Client: A glutamate on one of the target's helices pairs with two binder arginines at once. What are these proteins?

Consultant: The target is a DNA-binding MarR family transcriptional regulator from Actinomycetes, and its partner is an 84-residue minibinder. Every structure and effect on binding here comes from computation, with no experiment behind it.

Client: These are the sequences.

Target: MATTTVDLTFLDEQVLRLFRALRRPGFRSRVLEGVPEIPGVGDLRVLRSVERHEARGESPSIGVVAAELEVEQSTASRAVNAVIARGLLTKASCPDDQRRSRLHLTAEGVTALNKATENRATLLAEITAAWTVDERRTLSTLLSRLLDGYDEIEAAYGAR

Starting binder, our first baseline: MKSEEEVEKENANLQLQRFVFYLKFGHFGEDPELIKKMEKAVKEKDYKSFKKYLKELVKKTKDYSKEQRLRIKNTKKIVKELAQ

Modelled complex:
């Protein structure tokens, strides 16, 4: 059995490599292949933002989506309205302020998002084709623990 | 024509379907038979069984991310209301 010495510098470098790899246009395009309902990555980012909030029992406003995606309010509004026009989101109006309107996935939005999720899972399966089931499980567990650590530090930092 | 209550129940069921899909792609511990039972329960609107399977899933998962905890909390709330 080979023993690997963990170096924190090496771990940091691998995390940064992963972040850059996930942003490659070719991999992002693979996620949307065969999903014409979602024509671009910007539309996918809107759908994922709404899904994350809905899954937590929330209904995000356009302003919340804009903040999460780090784009201008007007950019988020145009992107959200385009996704609504495609039937993938609905908006529950607030009579006093359109910016406070609440966003929800439609059944069609869920189906389209599921297709994109399946495409990403297929890509991961290709990348890890030579891995054992235990290797995939171990990486998933350790990544989850690492990311929870990031969240905990951020929460403590923001609480100041 | 659907009532507001029927629309709310359909939306709640859609959220359970999305949660099962989230499980199927490895976001929790792997127990494919339990996930199949949960999927069938949502499809058949058998929310009492879904609630039971969700409790079993939570017991089997040793480590939760913050995101997983929030999704589980919301899913428990939804299934409790639907199972009434």
């Amino acid at each position: 059995m080979a023993t690997t010495t963990v170096d924190l510098t090496f771990l940091d470098e691998q995390v940064l490599r992963l972040f850059r790899a996930l942003r490659r246009p070719g991999f992002r395009s693979r996620v949307l292949e065969g999903v014409p309902e979602i024509p671009g990555v910007g539309d996918l980012r809107v759908l994922r933002s709404v899904e994350r909030h809905e899954a937590r029992g929330e209904s995000p406003s356009i302003g919340v989506v804009a903040a999460e995606l780090e784009v201008e309010q007007s950019t988020a509004s145009r992107a959200v309205n385009a996704v609504i026009a495609r039937g993938l989101l609905t908006k529950a109006s607030c009579p006093d302020d359109q910016r406070r309107s609440r966003l929800h996935l439609t059944a069609e939005g869920v189906t389209a998002l599921n297709k994109a999720t399946e495409n990403r899972a297929t890509l991961l399966a290709e990348i890890t084709a030579a891995w054992t089931v235990d290797e995939r499980r171990t990486l998933s567990t350790l990544l989850s623990r690492l990311l929870d650590g990031y969240d905990e530090i951020e929460a403590a930092y923001g609480a100041r | 024509m659907k009532s507001e209550e029927e629309v709310e129940k359909e939306n709640a069921n859609l959220q359970l379907q999305r949660f099962v899909f989230y499980l199927k792609f490895g976001h929790f511990g792997e127990d494919p038979e339990l996930i199949k039972k949960m999927e069938k329960a949502v499809k058949e609107k058998d929310y009492k069984s879904f609630k039971k399977y969700l409790k079993e899933l939570v017991k089997k998962t040793k480590d939760y991310s913050k995101e997983q905890r929030l999704r589980i909390k919301n899913t428990k709330k939804i299934v409790k209301e639907l199972a009434q």

How do they meet?

Consultant: That glutamate is the target's E51. Binder helix 1 presents L14, R18, F21 and F25, while helix 4 presents L70, R71 and N74.

Client: What about Y to I at position 64 and E to D at position 67?

Consultant: The design ranks about level, so the baseline stays. The binder's loop residue 64 makes no steady contact either way. On helix 4, the shorter aspartate gives up only a marginal touch on target R56.

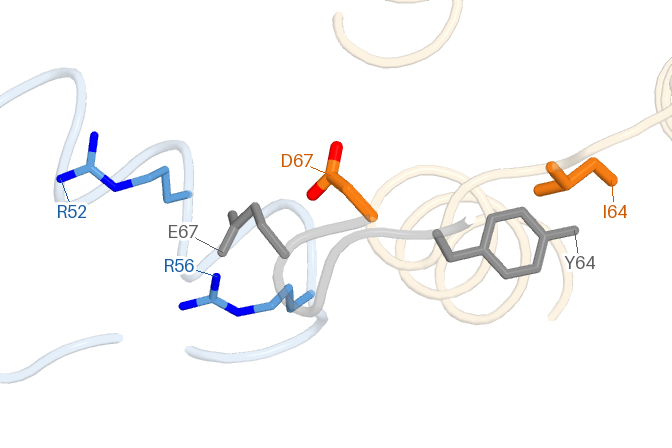
Y to I at position 64 and E to D at position 67 with target R52 and R56; old side chains are gray, new ones orange and target residues blue. In every panel, a dashed line is a polar contact in that particular model; only those that persist from model to model count as bonds in the text.

Client: Q to N at position 15, with R to D at position 18?

Consultant: That is a far poorer predicted binder, with no reliable pose. Binder Q15 only grazes target E54, but R18 forms a salt bridge with target E51, hydrogen-bonds to N114 and lies against V110 and L113. Putting a negative charge beside E51 is the likelier problem.

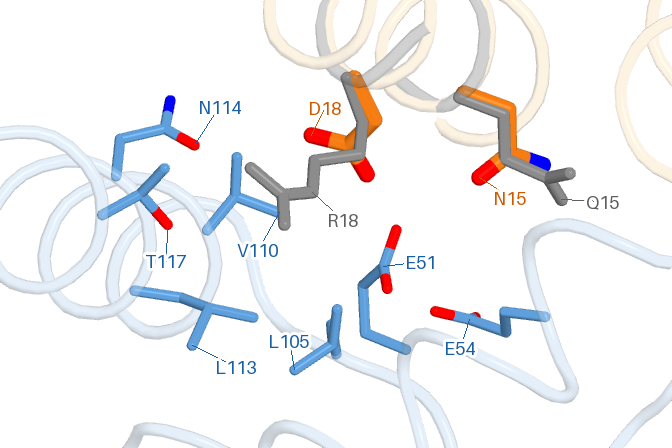
R to D at position 18 and Q to N at position 15, overlaid on the baseline pose near target E51, E54 and N114.

Client: F to Y at position 21, E to Q at position 30 and D to E at position 63?

Consultant: The ranking hardly moves. Binder F21 rests on target N114, T117 and E118; tyrosine keeps the N114 contact and hydrogen-bonds to E118. In the binder's loops, Q30 loses a salt bridge to target R137, and E63 just brushes target T141 and R145.

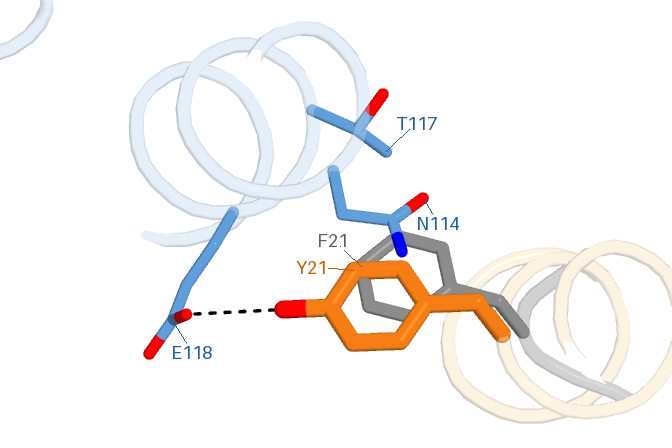
F to Y at position 21, with target N114, T117 and E118.

Client: Q to G at position 15, D to E at position 63 and L to A at position 70?

Consultant: Predicted binding is essentially unchanged. Glycine drops the faint touch on target E54, and binder residue 63 has no steady partner. Even alanine reaches target R56, suggesting that leucine's bulk is dispensable.

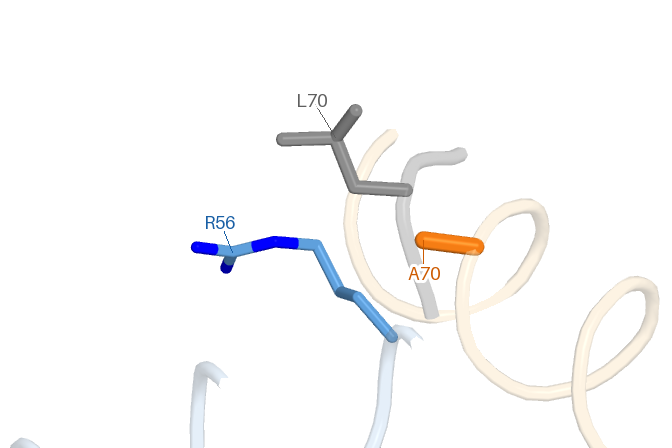
L to A at position 70, with target R56.

Client: L to Y at position 14, R to Q at position 18 and N to L at position 74?

Consultant: This design ranks far lower, and its placement is uncertain. Tyrosine may crowd target A107 and V110, where leucine sits. Glutamine lacks the charge to pair with target E51, and leucine's side chain cannot replace asparagine's hydrogen bonds to the target backbone at E54 and A55. Any of these could be responsible.

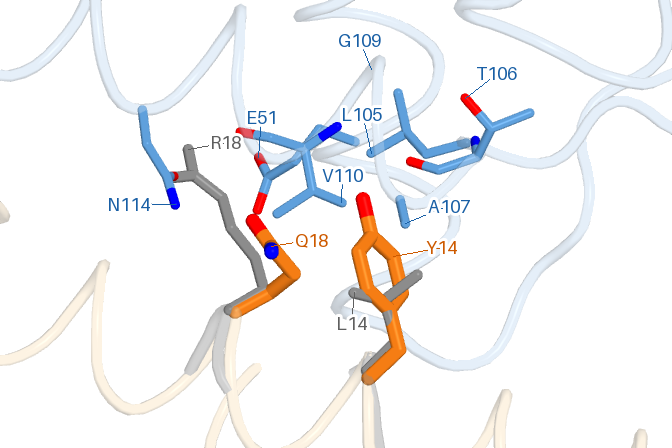
R to Q at position 18 and L to Y at position 14, overlaid on the baseline pose near target E51, A107 and V110.

Client: F to N at position 21, plus E to D at position 30?

Consultant: It ranks lower. Asparagine hydrogen-bonds to target N114 but gives up the ring's packing across three residues, which may be a poor trade. Binder D30 also loses the bridge to target R137, barely reaching V133.

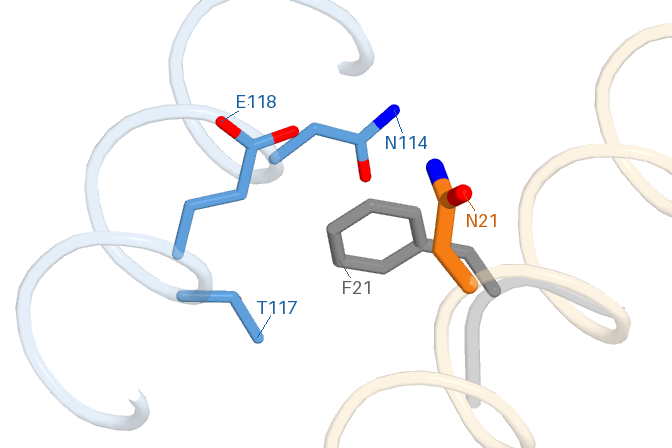
F to N at position 21, with target N114, T117 and E118.

Client: R to L at position 18 and F to W at position 21?

Consultant: The result is a much poorer predicted binder that finds no convincing pose. Leucine cannot supply arginine's polar bonds to target E51 and N114, and tryptophan may be too large against the target's helix.

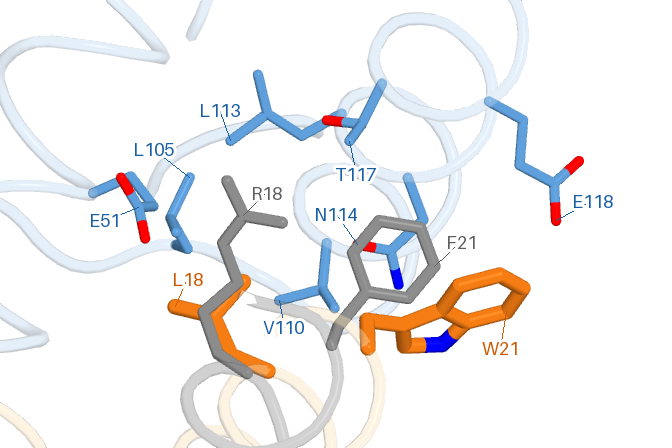
R to L at position 18 and F to W at position 21, overlaid on the baseline pose near target E51, N114 and T117.

Client: Q to I at position 15, L to I at position 70 and K to R at position 77?

Consultant: This one ranks far higher and becomes the baseline, carrying all three swaps forward. Binder I15 packs against target E54, which glutamine only skims; a glutamate's carbon stem can support a hydrophobic neighbor. On helix 4, I70 keeps the contact with target R56, and R77 newly grazes target G57. The added packing plausibly helps, but no swap is isolated.

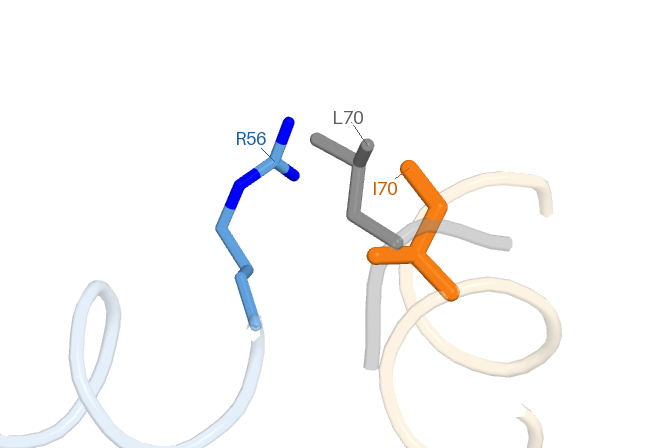
L to I at position 70, with target R56.

Client: L to W at position 14, F to Y at position 21 and F to I at position 25?

Consultant: It ranks far below the new baseline, without a dependable pose. Binder L14 nestles against target T106, A107 and V110, where tryptophan may not fit. Isoleucine could also miss F25's contacts with target E118 and A121. Tyrosine at 21, tolerated earlier, is less suspect.

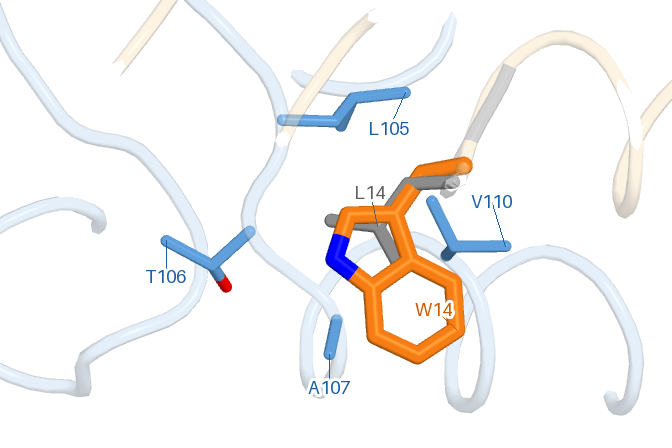
L to W at position 14, with target L105, T106, A107 and V110.

Client: N to K at position 11 and R to K at position 71?

Consultant: They make a far poorer predicted binder. On helix 1, N11 only skims target H104 and L105, whereas K11 bridges to target E54, hydrogen-bonds to the L105 backbone and packs alongside. But binder K71 loses arginine's contacts with target E51 and A55, and the pose shifts, separating binder I15 from E54. The new contacts apparently fail to compensate.

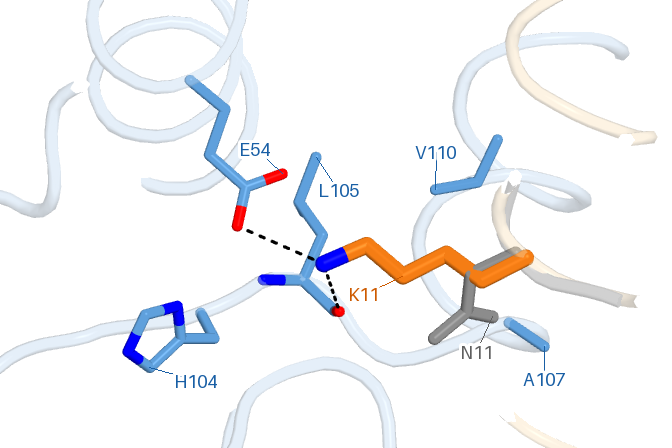
N to K at position 11 near target E54, H104 and L105, with the old binder overlaid on the new pose.

Client: R to Q at position 18, E to D at position 30 and N to D at position 74?

Consultant: Again the design ranks far lower, with no trustworthy pose. Glutamine cannot keep the salt bridge to target E51, and aspartate lacks the amide that can donate hydrogen bonds to the target backbone at E54 and A55. The baseline's bridge to target R137 is also at stake.

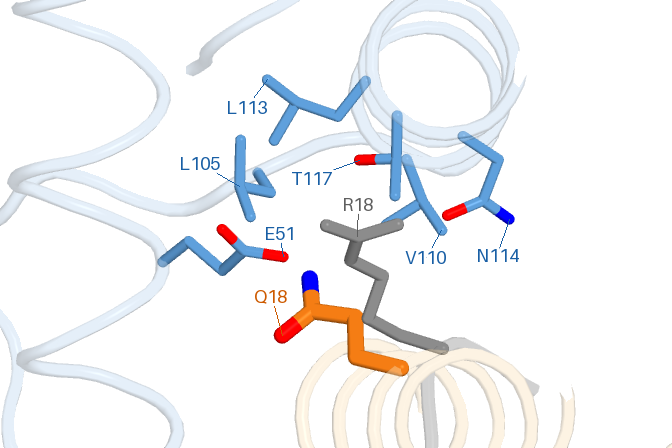
R to Q at position 18, with target E51, L113, N114 and T117.

Client: F to T at position 21 and K to H at position 66?

Consultant: This is neither a better nor a poorer predicted binder. Threonine preserves the packing on target N114 and T117 and adds a hydrogen bond to N114, so a ring seems optional. On helix 4, H66 makes a slight new touch on target D148.

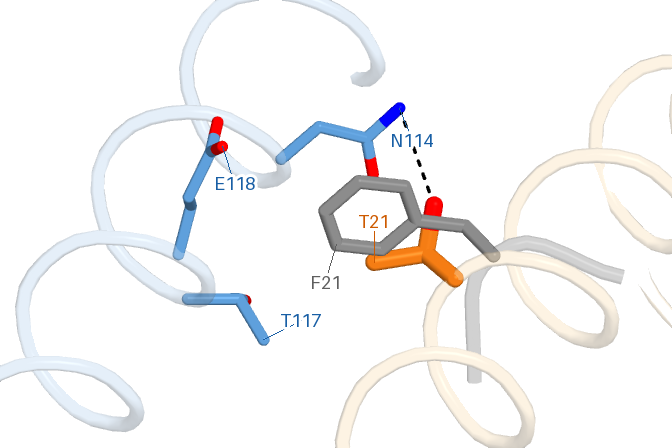
F to T at position 21, with target N114, T117 and E118.

Client: E to A at position 30, D to A at position 63 and R to H at position 71?

Consultant: The design roughly ties the baseline. The bridges to target R137 and E51 from binder positions 30 and 71 both go, and 63 remains out of contact. Histidine still covers target A55, and binder Y22 now leans on E51, perhaps offsetting the loss.

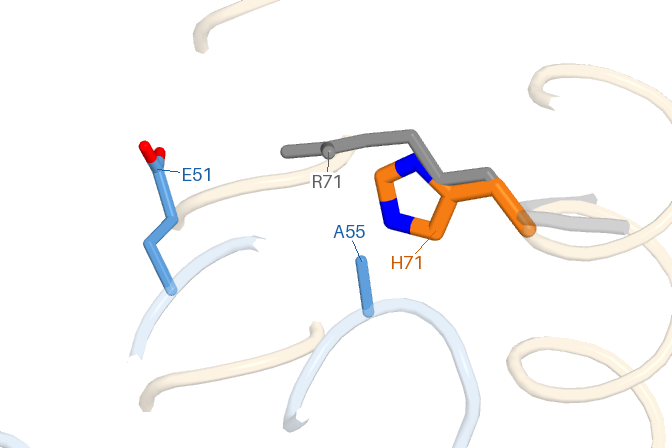
R to H at position 71, with target E51 and A55.

Client: E to V at position 30 and T to A at position 75?

Consultant: That gives a better predicted binder, our new baseline. Valine gives up the bridge to target R137, and binder position 75 has no steady contact before or after, so contacts don't explain the gain. Alanine may stabilize helix 4.

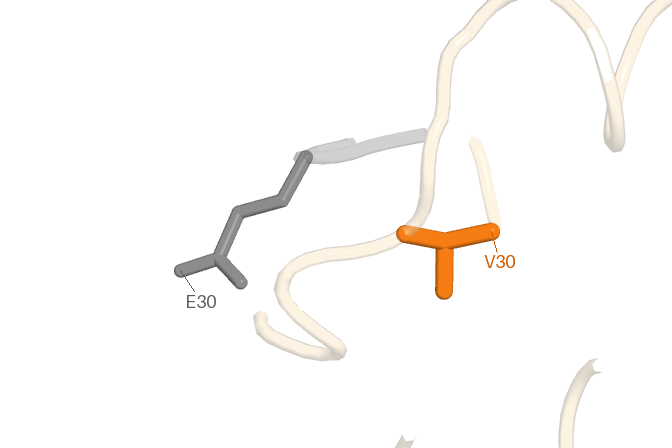
E to V at position 30, with the old binder overlaid on the new pose and no target residue near enough to draw.

Client: Y to V at position 22 and V to E at position 30?

Consultant: It ranks higher and takes over as baseline, with the original glutamate restored. Neither position holds a steady target contact, before or after. Elsewhere, binder K66 gains packing on target D148 and a salt bridge to E152, so the benefit may be indirect.

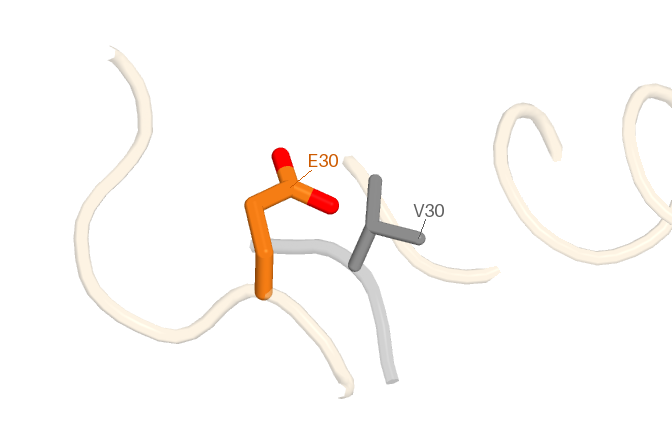
V to E at position 30, with no target residue near enough to draw.

Client: R to M at position 18, F to T at position 28 and I to E at position 70?

Consultant: The ranking falls steeply, and the pose is unresolved. Methionine avoids arginine's like charge near target R48, but cannot replace its bonds to target E51, N114 and T117. Glutamate also replaces a hydrophobic contact on target R56. The binder's loop residue F28 has no steady contact to lose.

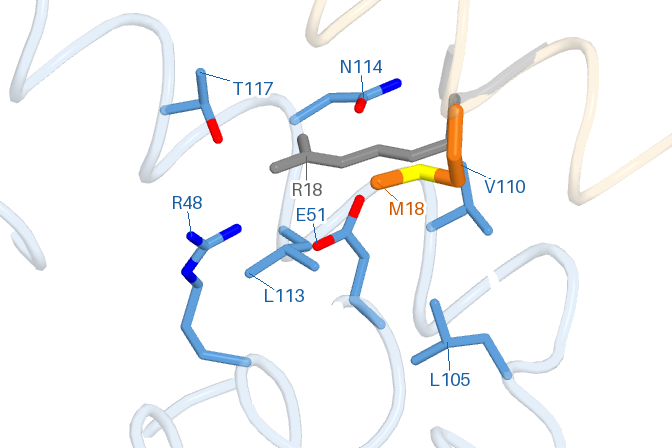
R to M at position 18, overlaid on the baseline pose near target R48, E51, N114 and T117.

Client: F to N at position 21 and F to Y at position 28?

Consultant: This design ranks far lower. Asparagine keeps target N114 but loses T117, as it does in the earlier design. Binder K66 also loses its bridge to target E152, while Y28 stays clear of the target.

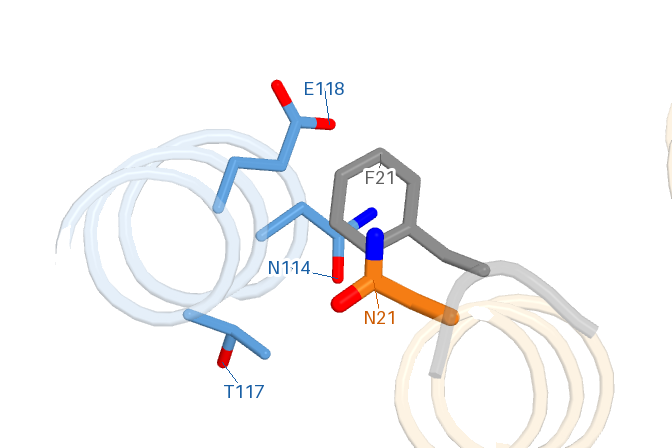
F to N at position 21, with target N114, T117 and E118.

Client: F to L at position 21 and R to A at position 71?

Consultant: It is a much poorer predicted binder. Leucine retains target N114 and T117, but alanine loses the bridge to target E51 and scarcely reaches A55. Binder N11, L14 and K66 each shed a contact too. Given the histidine result, uncovering A55 may matter more than losing the charge.

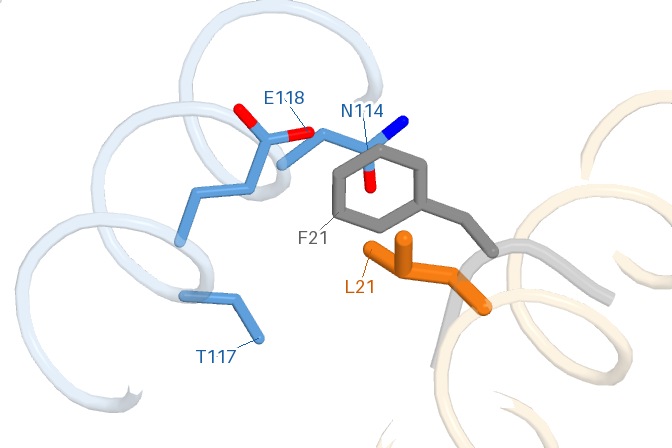
F to L at position 21, with target N114, T117 and E118.

Client: Which design is best overall?

Consultant: The standing baseline, with I15, V22, I70, A75 and R77. It ranks far above the start and has a confidently predicted interface.

Its sequence: MKSEEEVEKENANLILQRFVFVLKFGHFGEDPELIKKMEKAVKEKDYKSFKKYLKELVKKTKDYSKEQRIRIKNAKRIVKELAQ

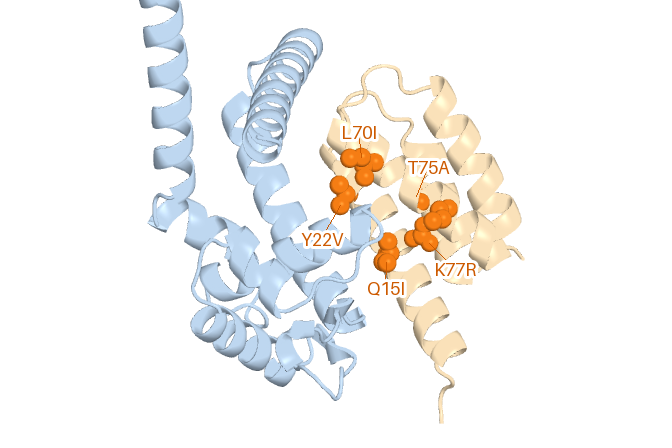
The final complex, with the target pale blue, the binder pale orange and side chains that differ from the start as orange spheres.

Client: So what does this target want?

Consultant: The predictions favor arginine at binder position 18, linking target E51, N114 and T117. Every design replacing it loses a reliable pose, though always alongside other swaps. On helix 1, they also favor leucine at 14 against target A107 and V110, isoleucine at 15 on target E54, and phenylalanine at 21 and 25 along target N114 to A121. Tyrosine or threonine can serve at 21.

On helix 4, they favor a nonpolar residue at 70 against target R56, arginine or histidine at 71 covering target A55, asparagine at 74 for the target backbone, and lysine at 66 near target E152. The loop's bridge to target R137 appears dispensable. Large rings at 14, asparagine at 21, and lysine or alanine at 71 occur only in lower-ranking designs and look best avoided.